Shaping an antibody against a Leptospira copper chaperone

An arginine, with its long, positively charged side chain, sits on a helix of the target, a copper chaperone from Leptospira stimsonii. The binder is an antibody Fv with heavy and light chains. All structures and effects here come from computer prediction, and none has been confirmed by experiment.

Target sequence: MLEFQVENLSCGSCANVISRAIKTIDPNVQVSVDVASQIVRVESGRSGKELANLIEECGYPVSKSAVV

Starting design: VH: QVQLVQSGAEVKKPGASVKVSCKASGYLPRLELMNWVRQAPGQGLEWIGVILAYDGRTWLDQKFKDRVTITVDKSTSTAYMELSSLRSEDTAVYYCARGLGFQTYIEYWGQGTLVTVSS VL: EIVLTQSPATLSLSPGERATLSCRASESLKDMDEDLLNWFQQKPGQPPKLLIHAATILASGVPSRFSGSGSGTDFTLTISSLEPEDFAVYFCQQHTPKSSTFGGGTKVEIK

Computed backbone of the complex, before any changes:
Amino acid sequence: MLEFQVENLSCGSCANVISRAIKTIDPNVQVSVDVASQIVRVESGRSGKELANLIEECGYPVSKSAVV
Amino acid sequence: QVQLVQSGAEVKKPGASVKVSCKASGYLPRLELMNWVRQAPGQGLEWIGVILAYDGRTWLDQKFKDRVTITVDKSTSTAYMELSSLRSEDTAVYYCARGLGFQTYIEYWGQGTLVTVSS
Amino acid sequence: EIVLTQSPATLSLSPGERATLSCRASESLKDMDEDLLNWFQQKPGQPPKLLIHAATILASGVPSRFSGSGSGTDFTLTISSLEPEDFAVYFCQQHTPKSSTFGGGTKVEIK
């Protein structure tokens, strides 16, 4: 499972944008977005670099990424 | 601001193909979704399909699945829609249209391309 | 496949009157607690213009006399007091990144 610390994640609408983007690219992933902690969690076979780039393309800078 | 400029009007015979281009200018994120929509004279709007510029994947309405090819040339910021085996009922204005990124609405439309299919 | 049914097909009204346009979906349009229903205005020879997204959110630059309401399967566009420029065709749309459907339209015409 991959975990991304993001910035500027201010509301549930922001979470929905990220979730839709990741699921459009990889429809079988499990995605959770925690607005309070500013964390995106993804269970995917894609690389952390690829997923971080995707999150940043949605407008949300990624400050940290980790395998958990 | 985003601007979408489409190729000019086309007149085709039944059985031919048409390829409409849509050049995007302004900011173009890699995750662009470009939609194609048509409107026959005096009729409603009909969604044809969408392409993801990121990897070229398409999702097409079932009605068009066997006759439509949607492509993108990222180097020129140009999307294309090709409709084959044209019939008179394919006479319509064809639009390219998009939002920004993965939002759930369309707000930028091309000017439209009239395709006339006449025998 | 989602079907959107708009009613009435034609609405004949005078300037200053209230217009109420209906859009009904064959299944719920809720996704992640958002209603994915948009409204467009179209005038002859022009591409559609976005009025409302997420059922209720007014698009930038759209006059406040336009409002959207409803949830799930039943949606309404209201024009509180018709201006001359509001006589046009109105479409509802369900839209996701991978799929889109339009209603058949409601023509608002001068009585």

Numbering runs sequentially along each chain, without an antibody numbering scheme. Binder residues are marked heavy or light, and all others belong to the target. The site is mostly helical, running from N16 to I25, where that arginine is R20, and from E50 to C58, with P27 and R46 in loops. Each candidate is built from the best design so far, initially the starting design, and compared with it.

True or false: heavy F102V and T104Q with light E34Q and L36W make the antibody a weaker binder. Prediction: true, much weaker. In CDR-H3, heavy F102 rests on A21 and T24, and heavy T104 on R20. In CDR-L1, light E34 forms a salt bridge with R20, which light L36 only grazes. Glutamine cannot keep that charge pairing and valine covers less surface than a ring, but the candidate has no reliable pose to show which matters.

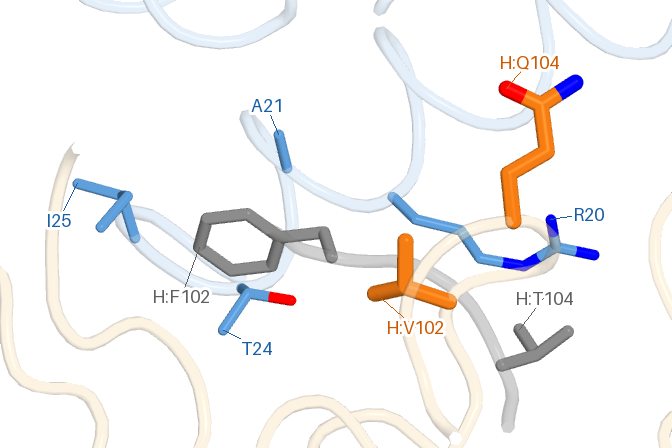
Heavy F102V and T104Q overlaid on the earlier pose near R20, A21, T24 and I25, with old side chains gray, new ones orange and target residues blue. Dashes in these pictures mark polar contacts in a single prediction; the text counts only contacts that most of the models share.

True or false: with heavy R57W, F102Q and T104D and light K98H, the antibody binds less tightly than the best design so far. Prediction: true, far less tightly. Heavy R57, in CDR-H2, hydrogen bonds to the I25 backbone, and light K98, in CDR-L3, lies against T24. The new contacts are uncertain. Tryptophan removes a positive charge near R46, but any relief may be outweighed by making heavy 102 polar beside A21.

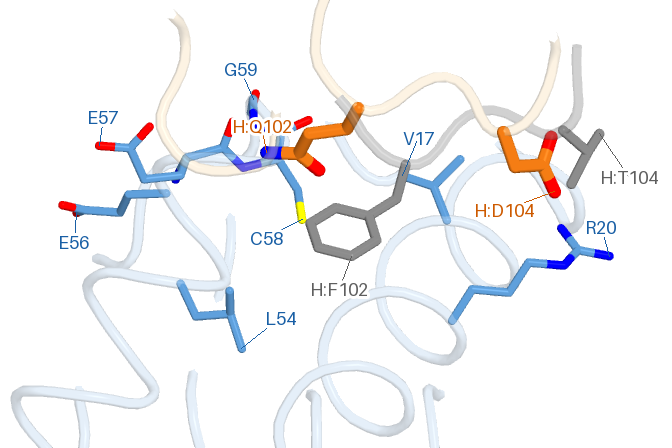
Heavy F102Q and T104D overlaid on the earlier pose near V17, R20, E57 and C58.

Do heavy R30H, L52W and F102Q with light P97L enhance affinity, reduce it or leave it alone? Prediction: they reduce it sharply. Heavy R30, in CDR-H1, pairs with E57, while heavy L52 brushes I25 and light P97 brushes T24. No dependable pose emerges. Mostly neutral histidine is a poor substitute in a salt bridge, and the bulkier tryptophan may not fit.

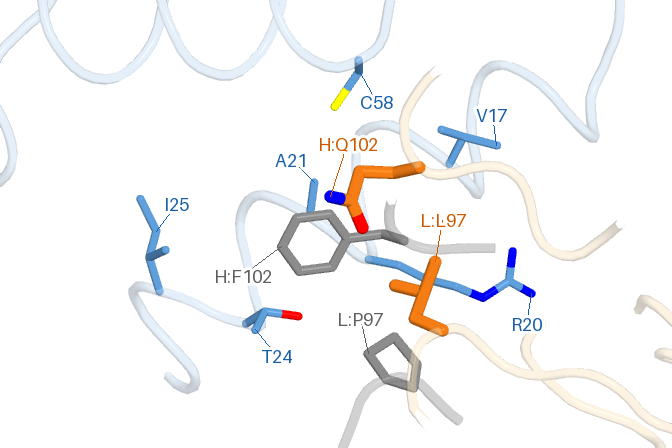
Heavy F102Q and light P97L with V17, R20, A21, T24, I25 and C58.

True or false: heavy L31N, W59L and F102H weaken binding. Prediction: true, it becomes weaker. Heavy L31 packs against L54 and E57, and heavy W59 against T24. The model cannot place this candidate with confidence, but the swaps make nonpolar side chains smaller or more polar, which plausibly leaves the helices less well covered.

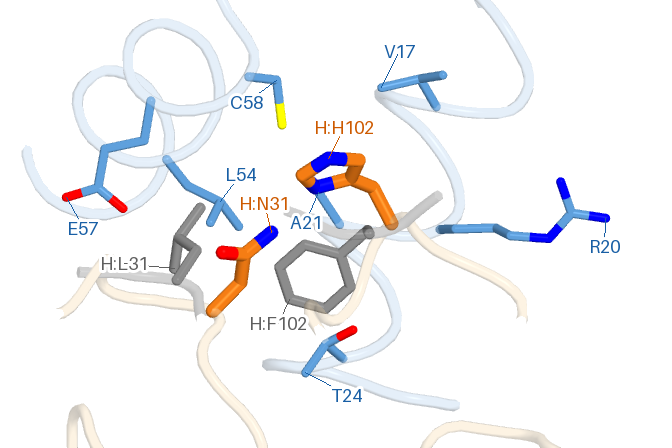
Heavy F102H and L31N with V17, R20, A21, T24, L54, E57 and C58.

True or false: the candidate with heavy R30L and Y54K and light D31W holds the target less tightly. Prediction: true, by a wide margin. Heavy Y54 lies on I25 and hydrogen bonds to E50, and light D31 holds R20 by a salt bridge and a backbone hydrogen bond. The swaps remove charged partners of both R20 and E57, a possible cause, though the new pose is unresolved.

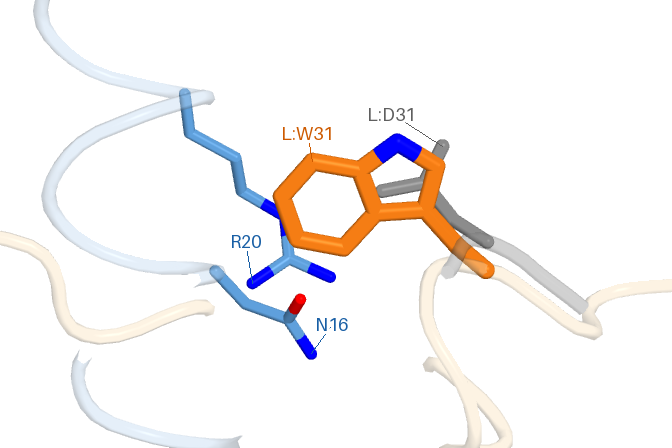
Light D31W overlaid on the earlier pose beside N16 and R20.

Classify heavy W59S with light M32T and E34H as affinity-enhancing, affinity-reducing or neutral. Prediction: strongly affinity-reducing. Light M32 stretches across N16, S19 and R20, and light E34 bonds to N16 as well as R20. Threonine has less reach, histidine lacks the negative charge, and serine cannot cover T24 as tryptophan does. With no trustworthy pose, these explanations remain inferences.

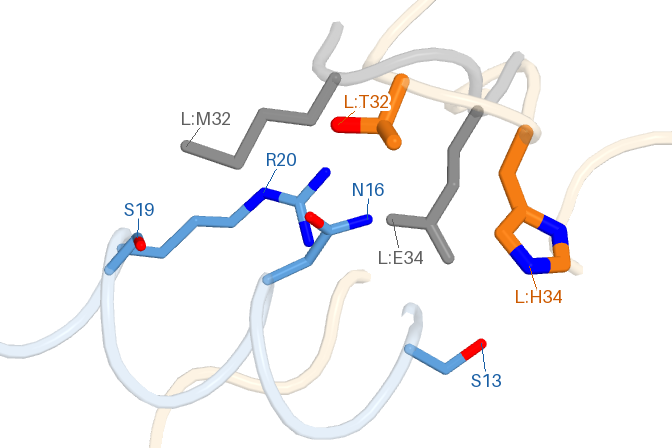
Light E34H and M32T overlaid on the earlier pose near S13, N16, S19 and R20.

True or false: heavy R30P, L31V, Y54A and F102A give a weaker binder. Prediction: true, binding drops. All these side chains shrink, presumably giving up the salt bridge to E57, the hydrogen bond to E50 and packing on both helices. Where the candidate sits is unclear, and no single swap can be blamed.

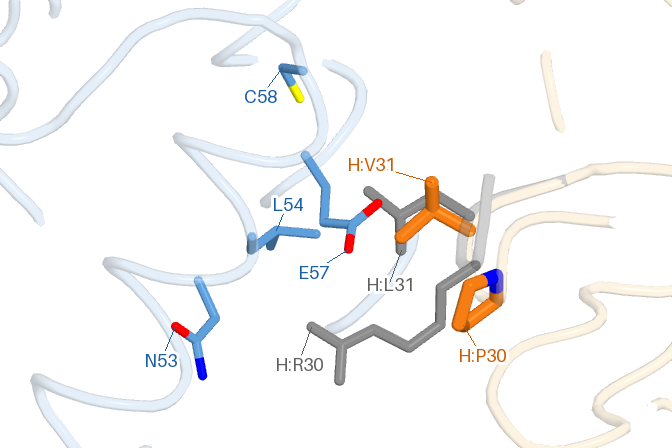
Heavy L31V and R30P overlaid on the earlier pose near N53, L54, E57 and C58.

True or false: heavy L31R and R57Y with light E34H loosen the antibody's hold. Prediction: true, greatly. Arginine at heavy 31 could in principle pair with E57, but it brings a charge to where leucine meets nonpolar L54. R20 again loses an acidic partner, and the heavy R57 bond to I25 may go too. The model settles on no firm arrangement.

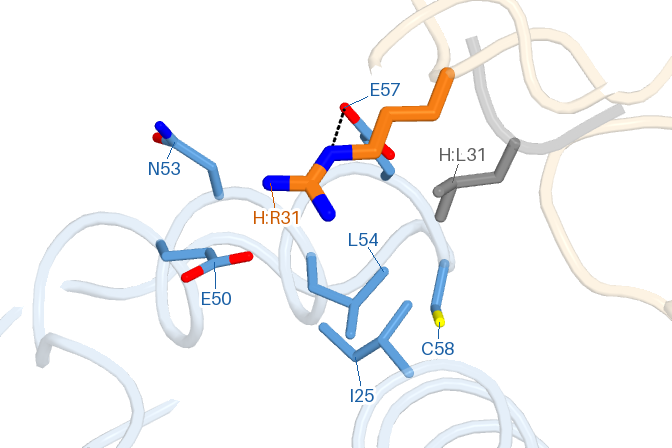
Heavy L31R with I25, E50, N53, L54, E57 and C58.

Are heavy P29V, L31I and L52R together affinity-enhancing, affinity-reducing or neutral? Prediction: heavily affinity-reducing. Heavy P29 only skims E57. Isoleucine keeps heavy 31 nonpolar but branches nearer the backbone, and arginine at heavy 52 puts a charge beside I25. Either could upset the packing, although there is no credible pose to check.

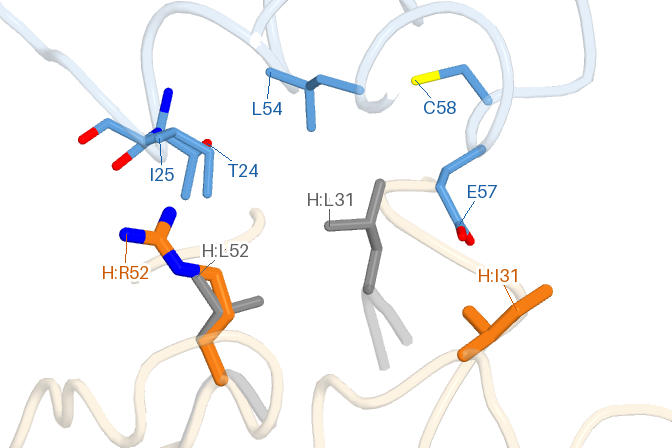
Heavy L31I and L52R overlaid on the earlier pose near T24, I25, L54, E57 and C58.

True or false: heavy P29L and F102Y with light K98Y make a weaker binder. Prediction: false, it becomes stronger, and this is now the best design so far. Heavy L29 packs on E57, which proline scarcely reached. The ring at heavy 102 trades T24 for V17 and C58 while keeping A21, so it spans both helices. Light Y98 hydrogen bonds to the K23 and T24 backbone, where lysine only leaned on T24.

Nearby, heavy R30 exchanges its E57 salt bridge for a backbone hydrogen bond and packs on N53 and L54. Heavy W59 leaves T24, and heavy R57 stops packing on I25. The gain seems to reflect a resettled interface and belongs to the swaps as a group.

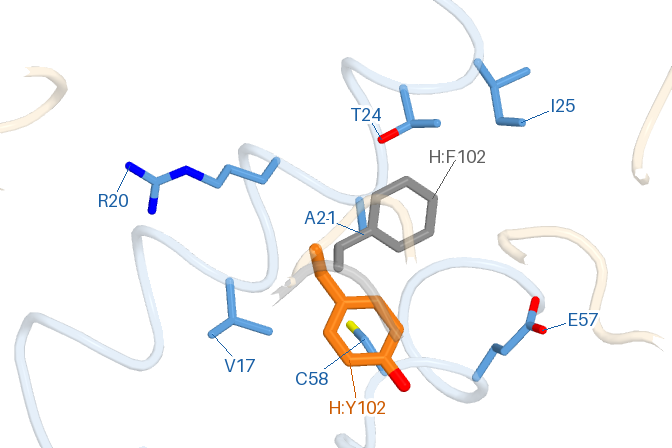
Heavy F102Y with V17, R20, A21, T24, I25, E57 and C58.

True or false: adding heavy R30H, L31T, L52I and Y102H gives looser binding than the best design so far. Prediction: true, much looser. Heavy L31 by now touches A21, T24, I25, L54 and E57, with heavy L52 on T24 and I25. Threonine and histidine probably fill the largely nonpolar surface between the helices less well than leucine and tyrosine, but the candidate cannot be placed reliably.

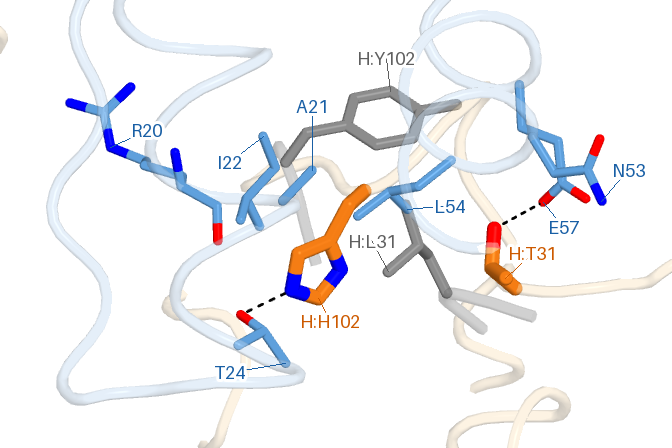
Heavy Y102H and L31T with R20, A21, I22, T24, N53, L54 and E57.

Classify heavy L28F and E107D with light D33G and H95Q by their effect on affinity. Prediction: affinity-enhancing, so these swaps join the best design so far. All lie in CDR loops, yet none touches the target steadily before or after. The contacts do not explain the gain, though a change in loop shape or flexibility is possible.

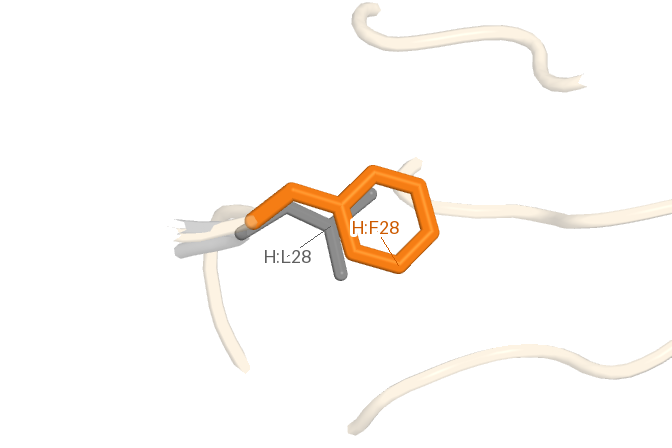
Heavy L28F, with no target residue close enough to draw.

True or false: heavy G99Y with light T56S and S100A weakens binding. Prediction: false, it barely shifts, and the swaps are not kept. These positions, in CDR-H3, CDR-L2 and CDR-L3, make no lasting target contact in either form, which may be why even a large new ring is tolerated.

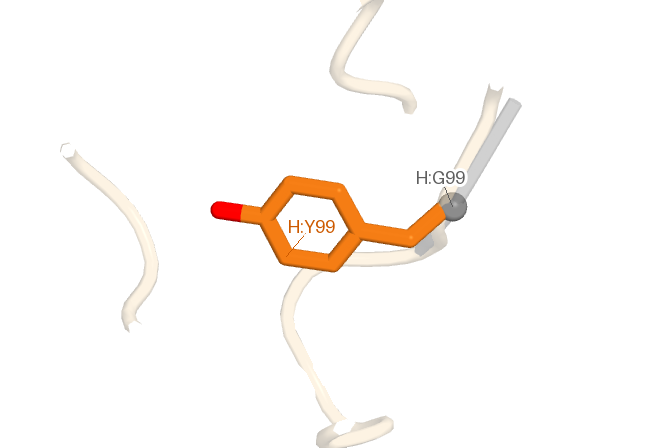
Heavy G99Y, with no target residue near enough to show.

True or false: the candidate with heavy Y102F and T104A and light D31E and M32D binds less tightly. Prediction: true, far less tightly. Heavy F102 keeps tyrosine's packing and adds a backbone hydrogen bond to R20, so the trouble probably lies elsewhere. Heavy A104 hardly reaches R20, light E31 loses aspartate's bonds to it, and light D32 merely grazes N16, where methionine engaged both N16 and R20. Small packing gains at I25 and N16 do not compensate. Negative charge near R20 apparently needs the proper reach and position.

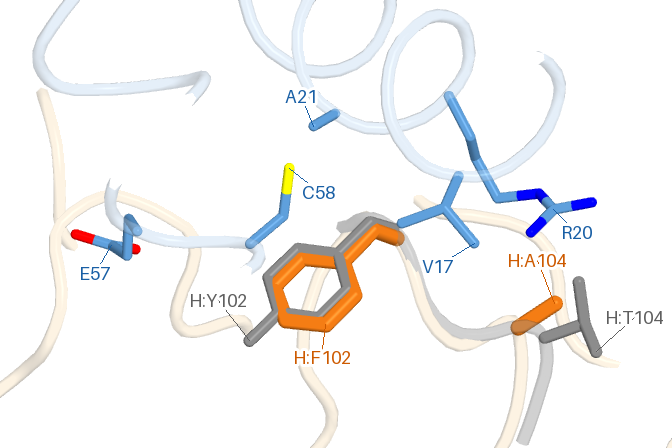
Heavy Y102F and T104A with V17, R20, A21, E57 and C58.

Do heavy L52S, Y54F, G101Y and T104E raise affinity, lower it or leave it unchanged? Prediction: they lower it steeply. Heavy G101 hydrogen bonds to T24 through the backbone, a close approach that a ring might obstruct. Phenylalanine lacks the hydroxyl for E50, serine offers T24 less packing, and glutamate adds another acid near R20. The pose is too uncertain to separate these effects.

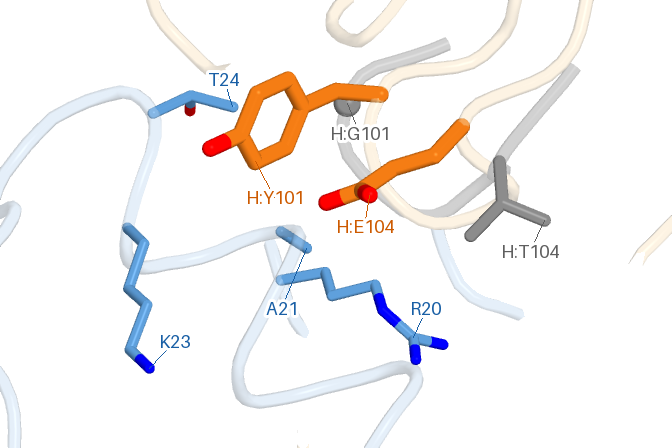
Heavy G101Y and T104E with R20, A21, K23 and T24.

True or false: heavy E32G, L52V and Y54V with light E34K make a weaker binder. Prediction: true, much weaker. Heavy E32 has only marginal contact with E57, but heavy Y54 covers I25, E50 and L54, a span too wide for valine. Lysine at light 34 would likely repel R20, which glutamate attracts. No convincing pose is available to confirm either idea.

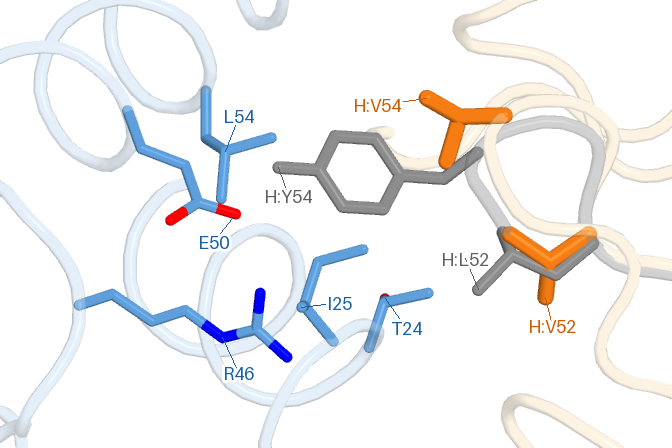
Heavy Y54V and L52V overlaid on the earlier pose near T24, I25, R46, E50 and L54.

True or false: with heavy L29S and E32D and light Y98H, binding is less tight than in the best design so far. Prediction: true, it is less tight. Heavy S29 barely reaches E57, heavy D32 makes no steady contact, and the unchanged heavy L31 loses its packing and hydrogen bond there. Light H98 keeps the bond to the T24 backbone and packs on T24 and P27, but loses the bond to K23. Extra packing around T24 and I25 seems unable to offset these losses.

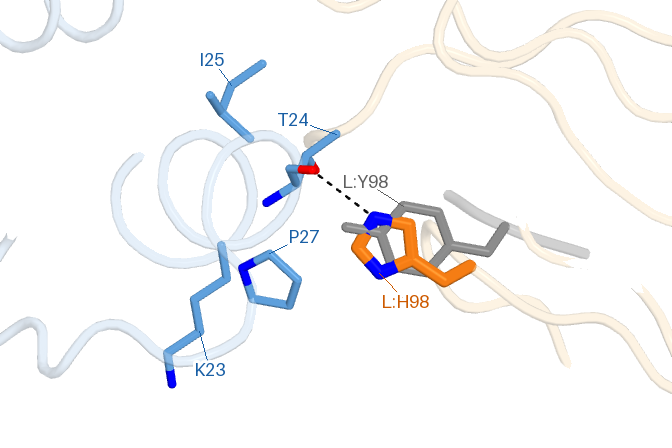
Light Y98H with K23, T24, I25 and P27.

The best design overall carries heavy L28F, P29L, F102Y and E107D with light D33G, H95Q and K98Y. It is predicted to bind far better than the starting design, with moderate confidence in the modelled interface.

Final design: VH: QVQLVQSGAEVKKPGASVKVSCKASGYFLRLELMNWVRQAPGQGLEWIGVILAYDGRTWLDQKFKDRVTITVDKSTSTAYMELSSLRSEDTAVYYCARGLGYQTYIDYWGQGTLVTVSS VL: EIVLTQSPATLSLSPGERATLSCRASESLKDMGEDLLNWFQQKPGQPPKLLIHAATILASGVPSRFSGSGSGTDFTLTISSLEPEDFAVYFCQQQTPYSSTFGGGTKVEIK

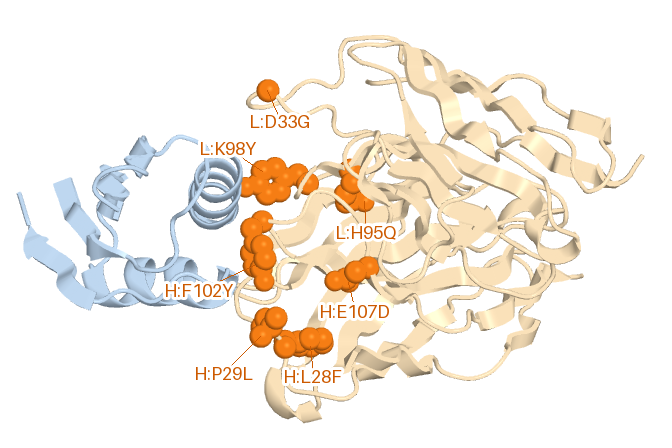
The final complex, with the target pale blue, the binder pale orange and side chains that differ from the start as orange spheres.

Since the swaps always come in groups, advice on single positions is inferred. Around R20 and N16, the predictions favor aspartate at light 31, glutamate at light 34, a long nonpolar methionine at light 32 and threonine at heavy 104. Between the helices, they favor leucine at heavy 31 and an aromatic ring at heavy 102, tyrosine in the best design. Heavy L29 and R30 cover the E57 region, and heavy L52 rests on T24. Tyrosines suit heavy 54, for packing and a hydrogen bond to E50, and light 98, for bonds to the K23 and T24 backbone. Heavy R57 bonds to the I25 backbone, and glycine at heavy 101 allows a close approach to T24.

The predictions disfavor removing or repositioning the acids that meet R20, placing small or polar side chains between the helices, and trimming the residues that reach E57.